User: The target is a DUF6894 domain-containing protein from Bradyrhizobium, and the binder is a nanobody.

Target sequence: MQRYYFPIIHNGRFQPDSDGEVFGSADLAGQYGARVAQDIGSDPDYDPFSETVVVVVDDSGTEIARHRVEERRSDGGEPSSGREEGLWRGGSGPV

Starting nanobody: EVQLLESGGGEVQPGGSLRLSCAASGFNISEYYMSWYRQAPGKQREWVSTISPSGFLYYAESVKGRFTISRDNAKNTLYLQMSSLRAEDTAVYYCATEDLPPRGWLDFGEPYWGQGTLVTVKP

Co-folded model of the target and the binder:
């Protein structure tokens, strides 16, 4: 178990993550960082012209992953499934 | 009163080096996320590098391996060592304190900014 941090670079601005989150492995932390990036890009308020990267950093300060936020697209022109369950609102992941 | 005063800018040849300094007063830099930003003519200000209170170092991809952020807490001074400079590094460089961690994703406050120091890399 180790604490990992998820700072974000958005449109040339740095957003620190001072709290971090505990995971059992670097792979799990990397997967969480990817999910945060997906959640940000899926938010209907997210500006599709934004440049956003979620960085994953271990408790030694070493970057172990980066995940670029991709705009969610409806390739068929229709929302894919409807409602997401739960809970997370605003800019935070399911932490 | 909080102040950030950058220095060390100047003209340099491609491949050259400069060290920027940012003297801080009115607060202890060891307690804050301290950053360098730059703004090239006609472009938006962009993040370059950050050092966390615990000493974690972060770099924009465009400068990784060429720039090194550091600080001297006893002198309350932030540094940016720049090497292998390129024409595209020409910009005004700003020292800043970052806002504290967000209450939501992409919820930014306003950093406190220095006045800037000009770096010109000759073509």
């Amino acid at each position: 178990m180790q604490r990992y941090y998820f700072p974000i670079i958005h449109n040339g601005r740095f957003q620190p993550d001072s709290d971090g989150e505990v995971f059992g492995s670097a792979d799990l932390a990397g997967q969480y960082g990817a999910r945060v990036a997906q959640d940000i890009g899926s938010d209907p308020d997210y500006d599709p012209f934004s440049e956003t990267v979620v960085v994953v950093v271990d408790d030694s300060g070493t970057e172990i992953a980066r995940h670029r936020v991709e705009e969610r697209r409806s390739d068929g022109g229709e929302p894919s499934s409807g409602r997401e369950e739960g809970l997370w609102r605003g800019g935070s992941g399911p932490v | 009163e909080v102040q950030l005063l950058e220095s060390g800018g100047g003209e340099v040849q491609p491949g050259g080096s400069l060290r920027l300094s940012c003297a801080a007063s009115g607060f202890n830099i060891s307690e804050y996320y301290m950053s360098w930003y730059r703004q090239a003519p006609g472009k938006q200000r962009e993040w370059v590098s950050t050092i966390s209170p615990s000493g974690f170092l972060y770099y924009a991809e465009s400068v990784k391996g060429r720039f090194t952020i550091s600080r001297d807490n006893a002198k309350n001074t932030l540094y940016l060592q720049m090497s292998s400079l390129r024409a595209e590094d020409t910009a005004v460089y700003y020292c800043a304190t970052e806002d504290l961690p967000p209450r939501g994703w992409l919820d930014f406050g306003e950093p406190y900014w220095g006045q800037g120091t000009l770096v010109t890399v000759k073509p």

What is the binding site like?

Reply: It centers on the target's strand residues R13, F14 and Q15, with a hydrophobic patch formed by strand residue I8 and helix residues V36 and I40. It extends to Y5, V57 and the loop from D59 to G61. The nanobody meets it with CDR3, CDR2, CDR1 and part of its framework. Numbering is sequential along each chain and follows no antibody scheme. All structures and binding effects here are predicted by computation, not measured.

User: With the starting design as the current lead, what does W105Y do?

Reply: The binder's W105, in CDR3, rests against the target's I8, V36, I40, W88 and G91. Tyrosine ranks worse. It still reaches I8, V36 and I40 but loses the other two, so the smaller ring probably covers the surface less fully.

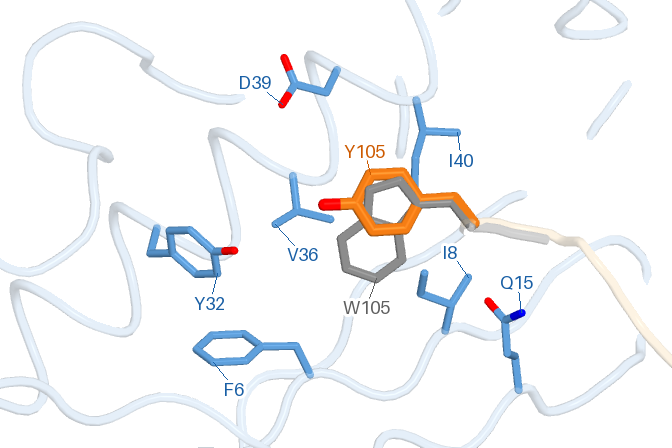
W105Y is shown with the old side chain in gray, the new one in orange, and target residues including I8, V36 and I40 in blue. Dashes in these pictures mark polar contacts in a single prediction; the discussion ignores those that don't recur across predictions.

User: What about L106F, next door?

Reply: L106 nestles among the target's H10, I40 and Y46, and its backbone hydrogen-bonds to Q15. The calculation strongly disfavors the edit. No reliable binding arrangement emerges, perhaps because a rigid ring cannot fit where the branched leucine does.

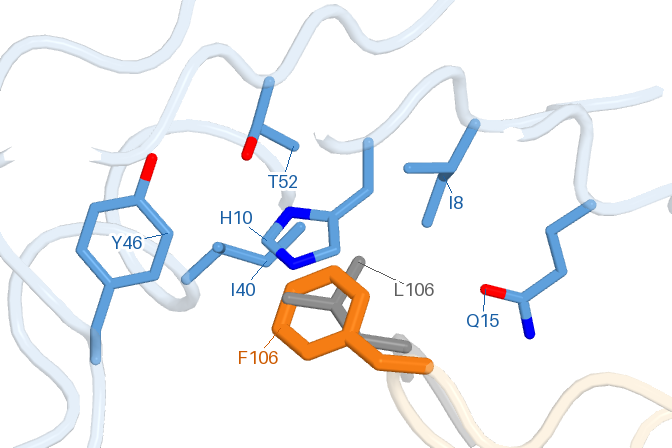
L106F is shown with target residues H10, I40 and Y46.

User: How does W105H fare?

Reply: Histidine replaces the tryptophan lying on the target's I8, V36 and I40. It ranks far worse, and the nanobody cannot be placed with confidence. A small, polar ring is presumably a poor partner for those aliphatic side chains.

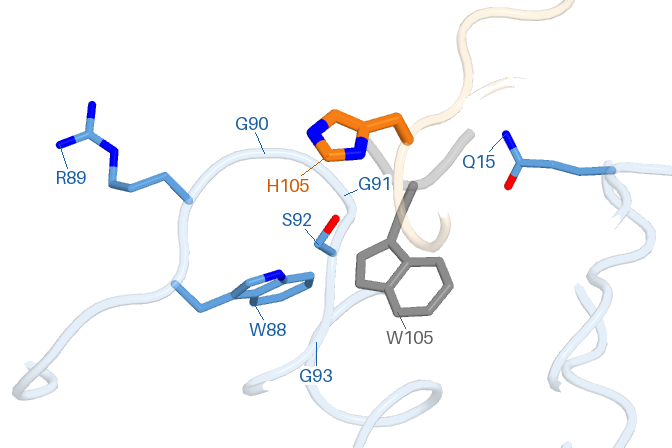
W105H is overlaid on the earlier pose, near target residues Q15, W88 and G91.

User: And R103W?

Reply: R103, in CDR3, only grazes the target's S92. Tryptophan here is predicted to be highly deleterious, leaving the pose uncertain. So faint a contact doesn't explain that; the bulky ring may disturb the loop's shape.

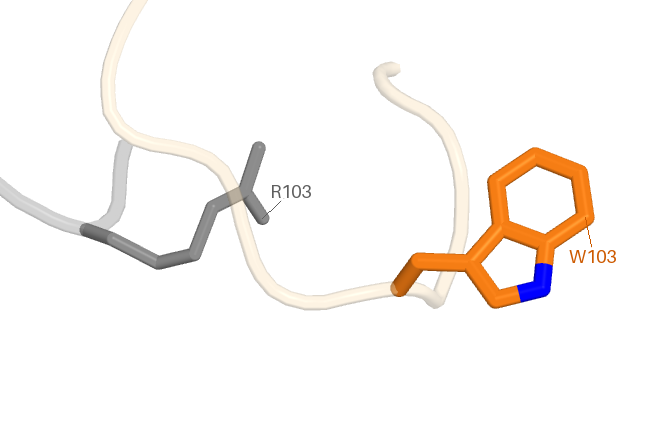
R103W is overlaid on the earlier pose.

User: What happens with F108L?

Reply: F108, also in CDR3, lies against the target's H10, R13 and Q15. Leucine is predicted to diminish binding sharply, and no dependable pose results. A flat aromatic face can stack on histidine, arginine and amide groups, which leucine probably cannot imitate.

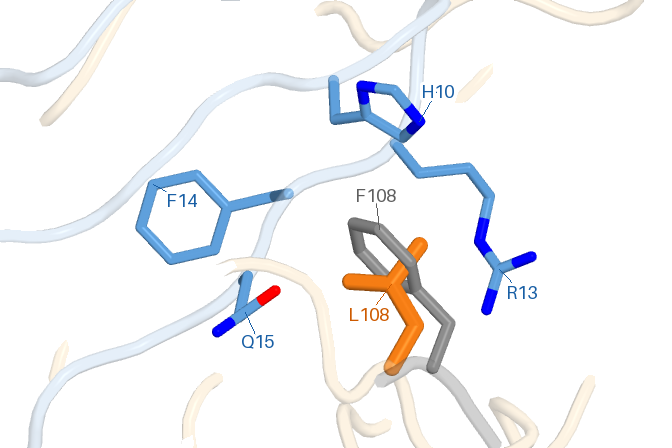
F108L appears beside target residues H10, R13, F14 and Q15.

User: What does S54K do?

Reply: S54, in CDR2, has no lasting contact with the target. The calculation favors lysine, so S54K joins the current lead. K54 hydrogen-bonds to the target's Y5, apparently spanning a gap too wide for serine. Its positive charge may also suit the target's nearby D59.

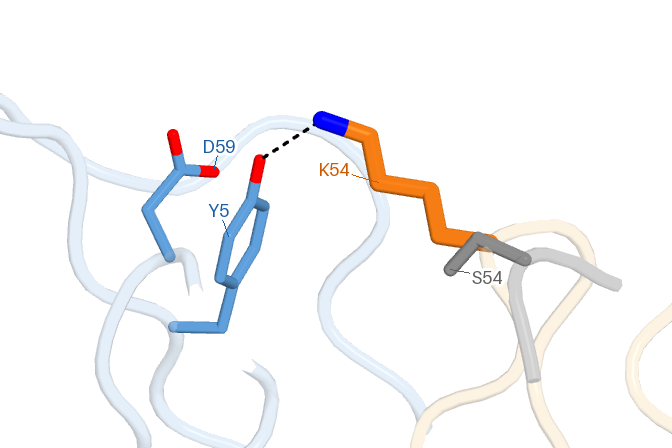
S54K is shown with target residues Y5 and D59.

User: How about Y59A?

Reply: The binder's Y59, in CDR2, just brushes the target's R66. The edit is predicted to be neutral, and the current lead keeps tyrosine. Alanine makes no consistent contact, and the binder's L100 comes off the target's P16. The ring at 59 seems to contribute little.

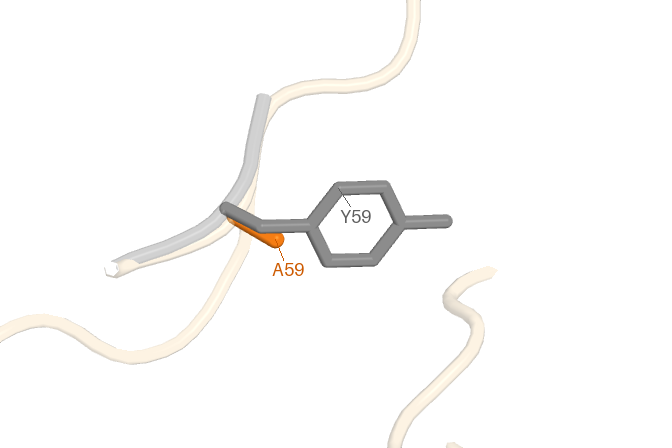
Y59A is seen in close-up.

User: What does W105Y do alongside K54?

Reply: In the current lead, W105 touches the target's I8, V36, I40 and R89 and hydrogen-bonds to the W88 backbone. Tyrosine again ranks worse. It contacts only V36 and W88, without that bond, although the binder's Y33 gains contact with the target's F14. Reduced hydrophobic coverage remains the likely cost.

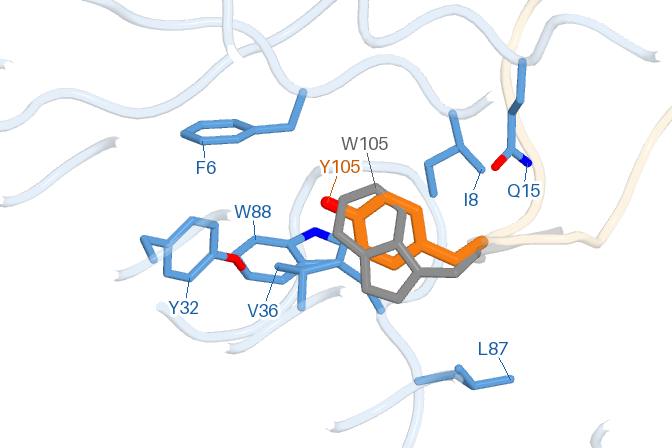
W105Y appears among target residues I8, V36 and W88.

User: What about Y33W+F56W+F108L?

Reply: Y33, in CDR1, touches the target's P16 and S18. F56, in CDR2, covers Y5, D59, S60 and G61, while F108 meets H10, R13, F14 and Q15. The combination is strongly disfavored. Both tryptophans keep the old contacts, and W33 adds F14, but L108 loses H10 and F14. F108L is the natural suspect, having fared badly alone, though this trial cannot clear the other edits.

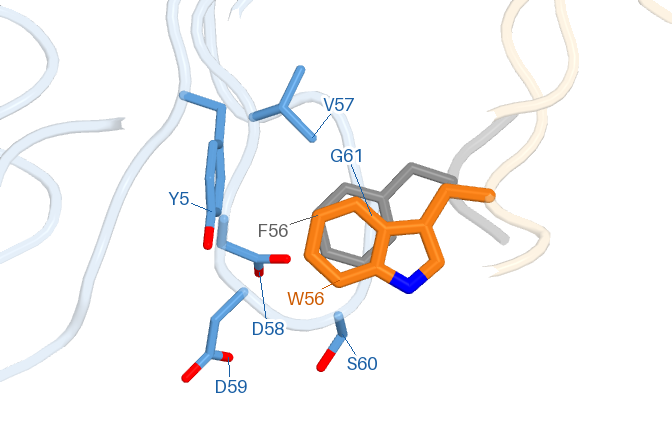
F56W is shown with target residues Y5, D59, S60 and G61.

User: And W105M?

Reply: This puts a flexible chain in place of the rings on the target's I8, V36 and I40. The predicted loss of binding is large. The nanobody shifts, and methionine merely skims the target's Q15. The binder's G104 and L106 lose their backbone bonds to Q15, and L106 leaves I8. Hydrophobicity alone seems insufficient without tryptophan's broad, rigid shape.

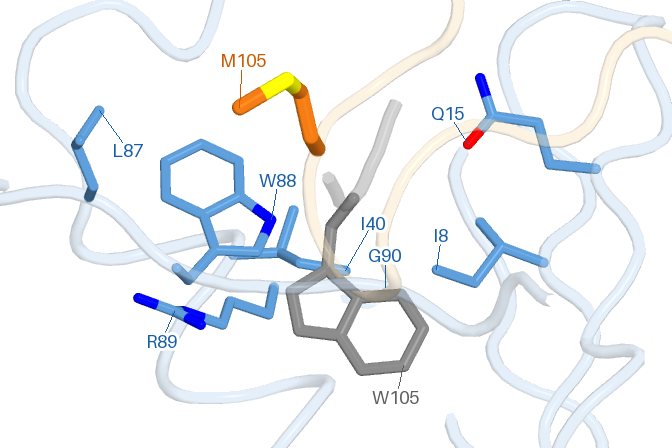
W105M appears with target residues I8, Q15, I40 and W88.

User: How does F56K+P102L+G109E compare?

Reply: F56 lies on the target's Y5 and the D59 to G61 loop. In CDR3, P102 touches Q15 and the G109 backbone bonds to R13. This variant ranks far worse and has no trustworthy pose. Losing the aromatic ring or the flexible glycine could matter, but the effects cannot be separated here.

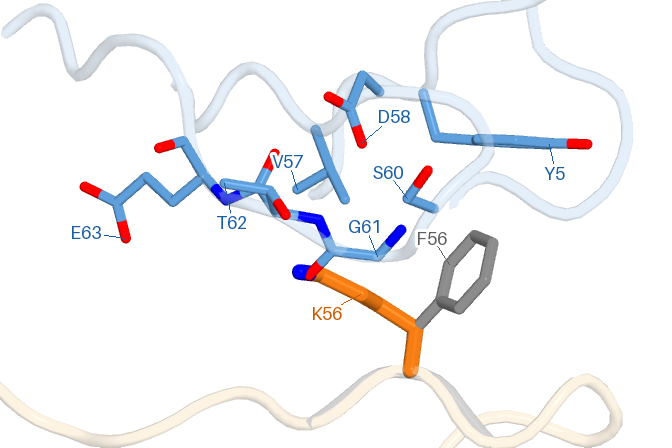
F56K is overlaid on the earlier pose, near target residues Y5, V57 and S60.

User: What does G109Q do by itself?

Reply: G109 meets the target through its backbone bond to R13. Glutamine is predicted to be deleterious. The bond survives, but the binder's E98 loses contact with the target's F14. Possibly a side chain here alters a CDR3 conformation that glycine adopts easily.

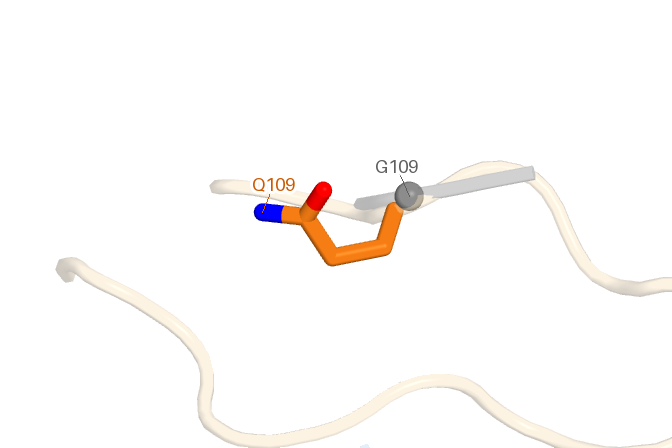
G109Q is seen in close-up.

User: And R103N+W105P+F108Y?

Reply: R103 lightly touches the target's R89, W105 covers the hydrophobic patch, and F108 lies on H10 and R13 through Q15. The calculation heavily disfavors this set. The pose moves, and none of the new residues holds a contact. The binder's L100, G104 and L106 also lose interactions, while Y33 gains the target's F14. Proline at 105 plausibly removes an anchor, but it isn't tested alone.

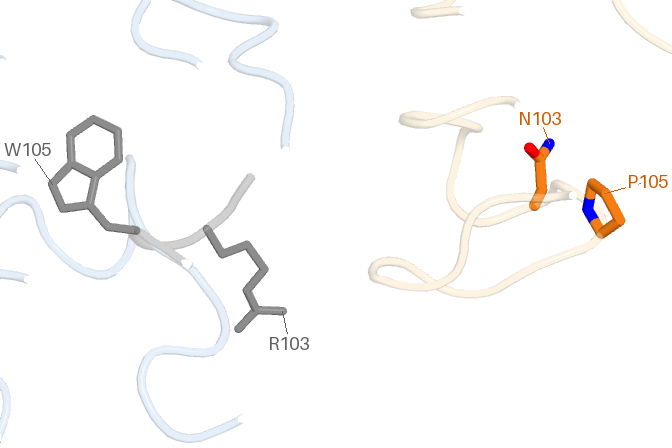
W105P and R103N are shown with the old binder overlaid on the new pose.

User: What about F56K alone?

Reply: The F56 ring spreads over the target's Y5, D59, S60 and G61. Lysine ranks far worse, with no convincing placement of the nanobody. Despite the acidic D59, this surface seems to need a flat ring more than a complementary charge from this position.

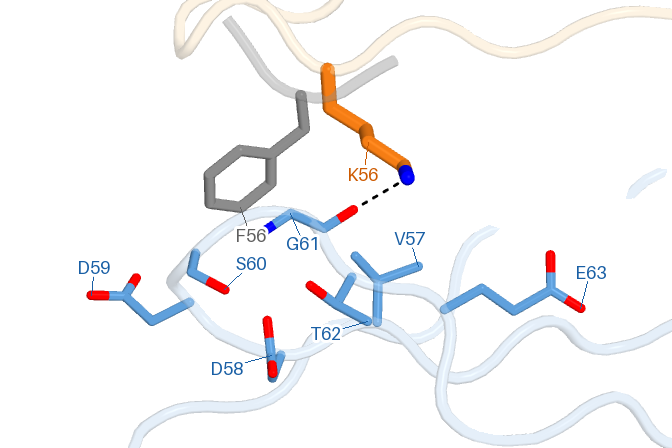
F56K appears beside target residues V57, D59, S60 and G61.

User: What comes of D99W+P102Q+W105A?

Reply: In CDR3, D99 grazes the target's P16, P102 rests on Q15, and W105 covers I8, V36 and I40. Together the edits are predicted to diminish binding greatly. None of the replacements keeps a stable contact. The binder's Y33, G104 and L106 lose contacts with S18, Q15 and H10 respectively, though its Y59 gains a backbone bond to R66. The result fits the other replacements of W105 without isolating that edit.

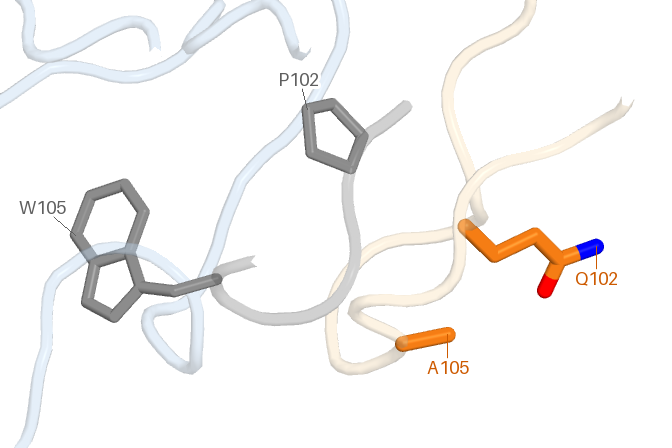
W105A and P102Q are shown with the old binder overlaid on the new pose.

User: How about Y33L+F56S+R103K?

Reply: Y33 sits on the target's P16 and S18, F56 covers Y5 and the D59 loop, and R103 brushes R89. The variant is strongly disfavored, and its pose is unresolved. Removing two aromatic rings is a plausible cause, although each edit's share is unknown.

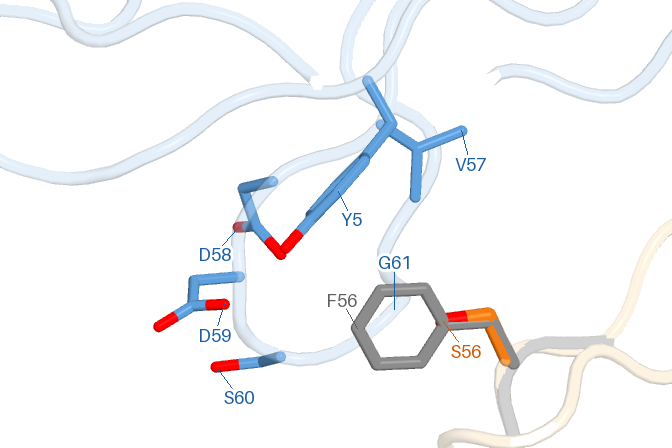
F56S is overlaid on the earlier pose, near target residues Y5, V57 and D59.

User: And L100V+P102K+D107E?

Reply: Within CDR3, L100 touches the target's P16, P102 touches Q15, and the D107 backbone bonds to Q15. This set is predicted to be beneficial, and all three edits enter the current lead. V100 just reaches S18, K102 has no persistent partner, and E107 keeps the backbone bond. W105 gains the target's F6, while G104 loses its bond to Q15 and F108 leaves F14. These mixed changes don't clearly explain the gain or single out an edit.

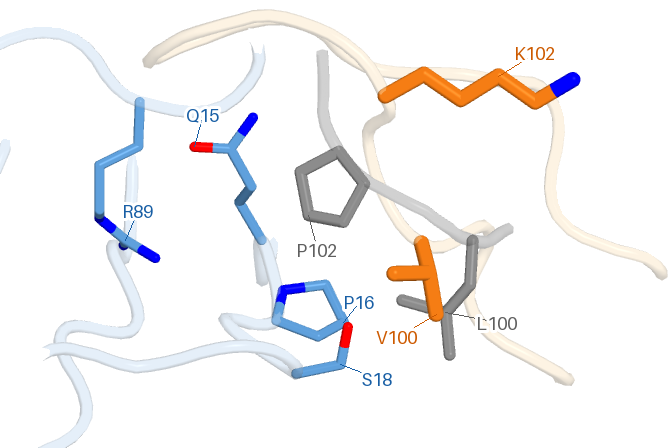
L100V and P102K appear with target residues Q15, P16, S18 and R89.

User: What does the reversal V100L do?

Reply: V100 has only a glancing contact with the target's S18. Leucine ranks about the same, so valine stays. L100 holds no regular contact, while the binder's K54 gains a salt bridge to the target's D59. The previous gain therefore probably owes more to P102K, D107E or both.

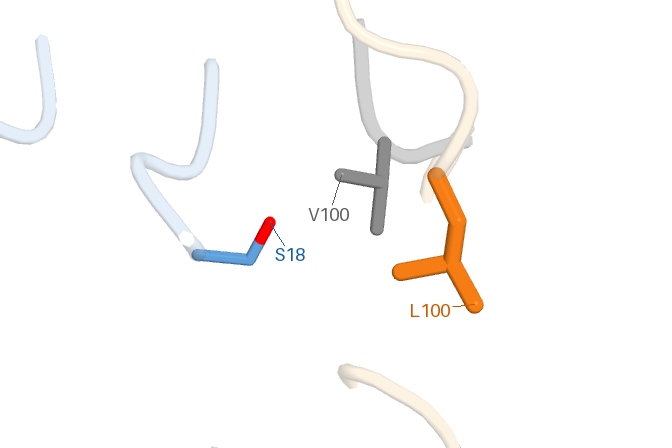
V100L is shown beside target residue S18.

User: What about P101N?

Reply: P101, in CDR3, lies against the target's Q15. Asparagine is predicted to boost binding and joins the current lead. It makes no lasting contact itself, but the binder's G104 regains its backbone bond to Q15. Removing proline's constraint may let the loop settle better against the strand.

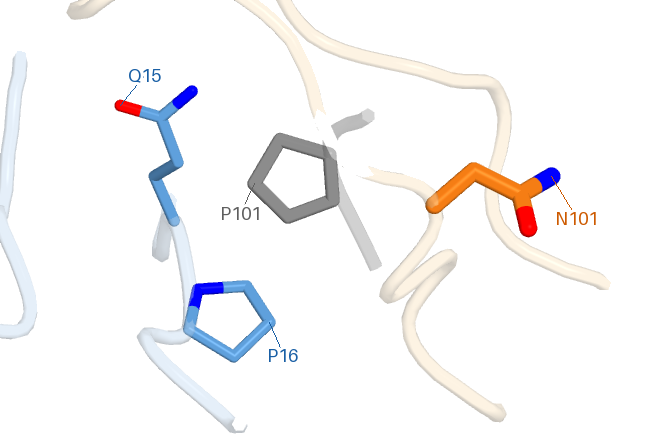
P101N appears with target residues Q15 and P16.

User: Which design ranks best overall?

Reply: The one carrying S54K+L100V+P101N+P102K+D107E, which ranks far better than the start.

Its sequence is: EVQLLESGGGEVQPGGSLRLSCAASGFNISEYYMSWYRQAPGKQREWVSTISPKGFLYYAESVKGRFTISRDNAKNTLYLQMSSLRAEDTAVYYCATEDVNKRGWLEFGEPYWGQGTLVTVKP

Its interface is predicted with confidence. K54 hydrogen-bonds to the target's Y5 and forms a salt bridge with D59, while K102 now pairs with the target's D19.

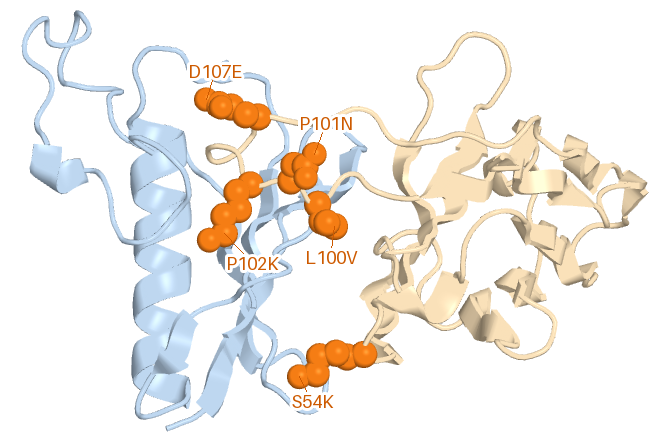
The final complex shows the target in pale blue and the binder in pale orange, with side chains that differ from the start as orange spheres.

User: What does this target want from a binder?

Reply: The predictions favor closely fitted nonpolar side chains at four binder positions: tryptophan at 105 on the target's I8, V36 and I40; leucine at 106 against H10, I40 and Y46; phenylalanine at 108 over H10, R13 and Q15; and an aromatic ring at 56 on Y5 and the D59 loop.

Around these, the modelled CDR3 backbone bonds to the target's Q15 and R13. The binder's W47, T50, Y58 and E98 surround the target's F14, and its E61 and K64 pair with R66 and E63, though no trial tests those positions. The calculation also favors lysine at 54 and asparagine over proline at 101, with K102 and E107 supported only as part of a group. Positions 59 and 100 tolerate the single edits tried.

The predictions argue against shrinking W105, enlarging L106 to phenylalanine, removing the ring at 56 or 108, replacing G109 with glutamine, or putting tryptophan at 103, even though that position hardly meets the target.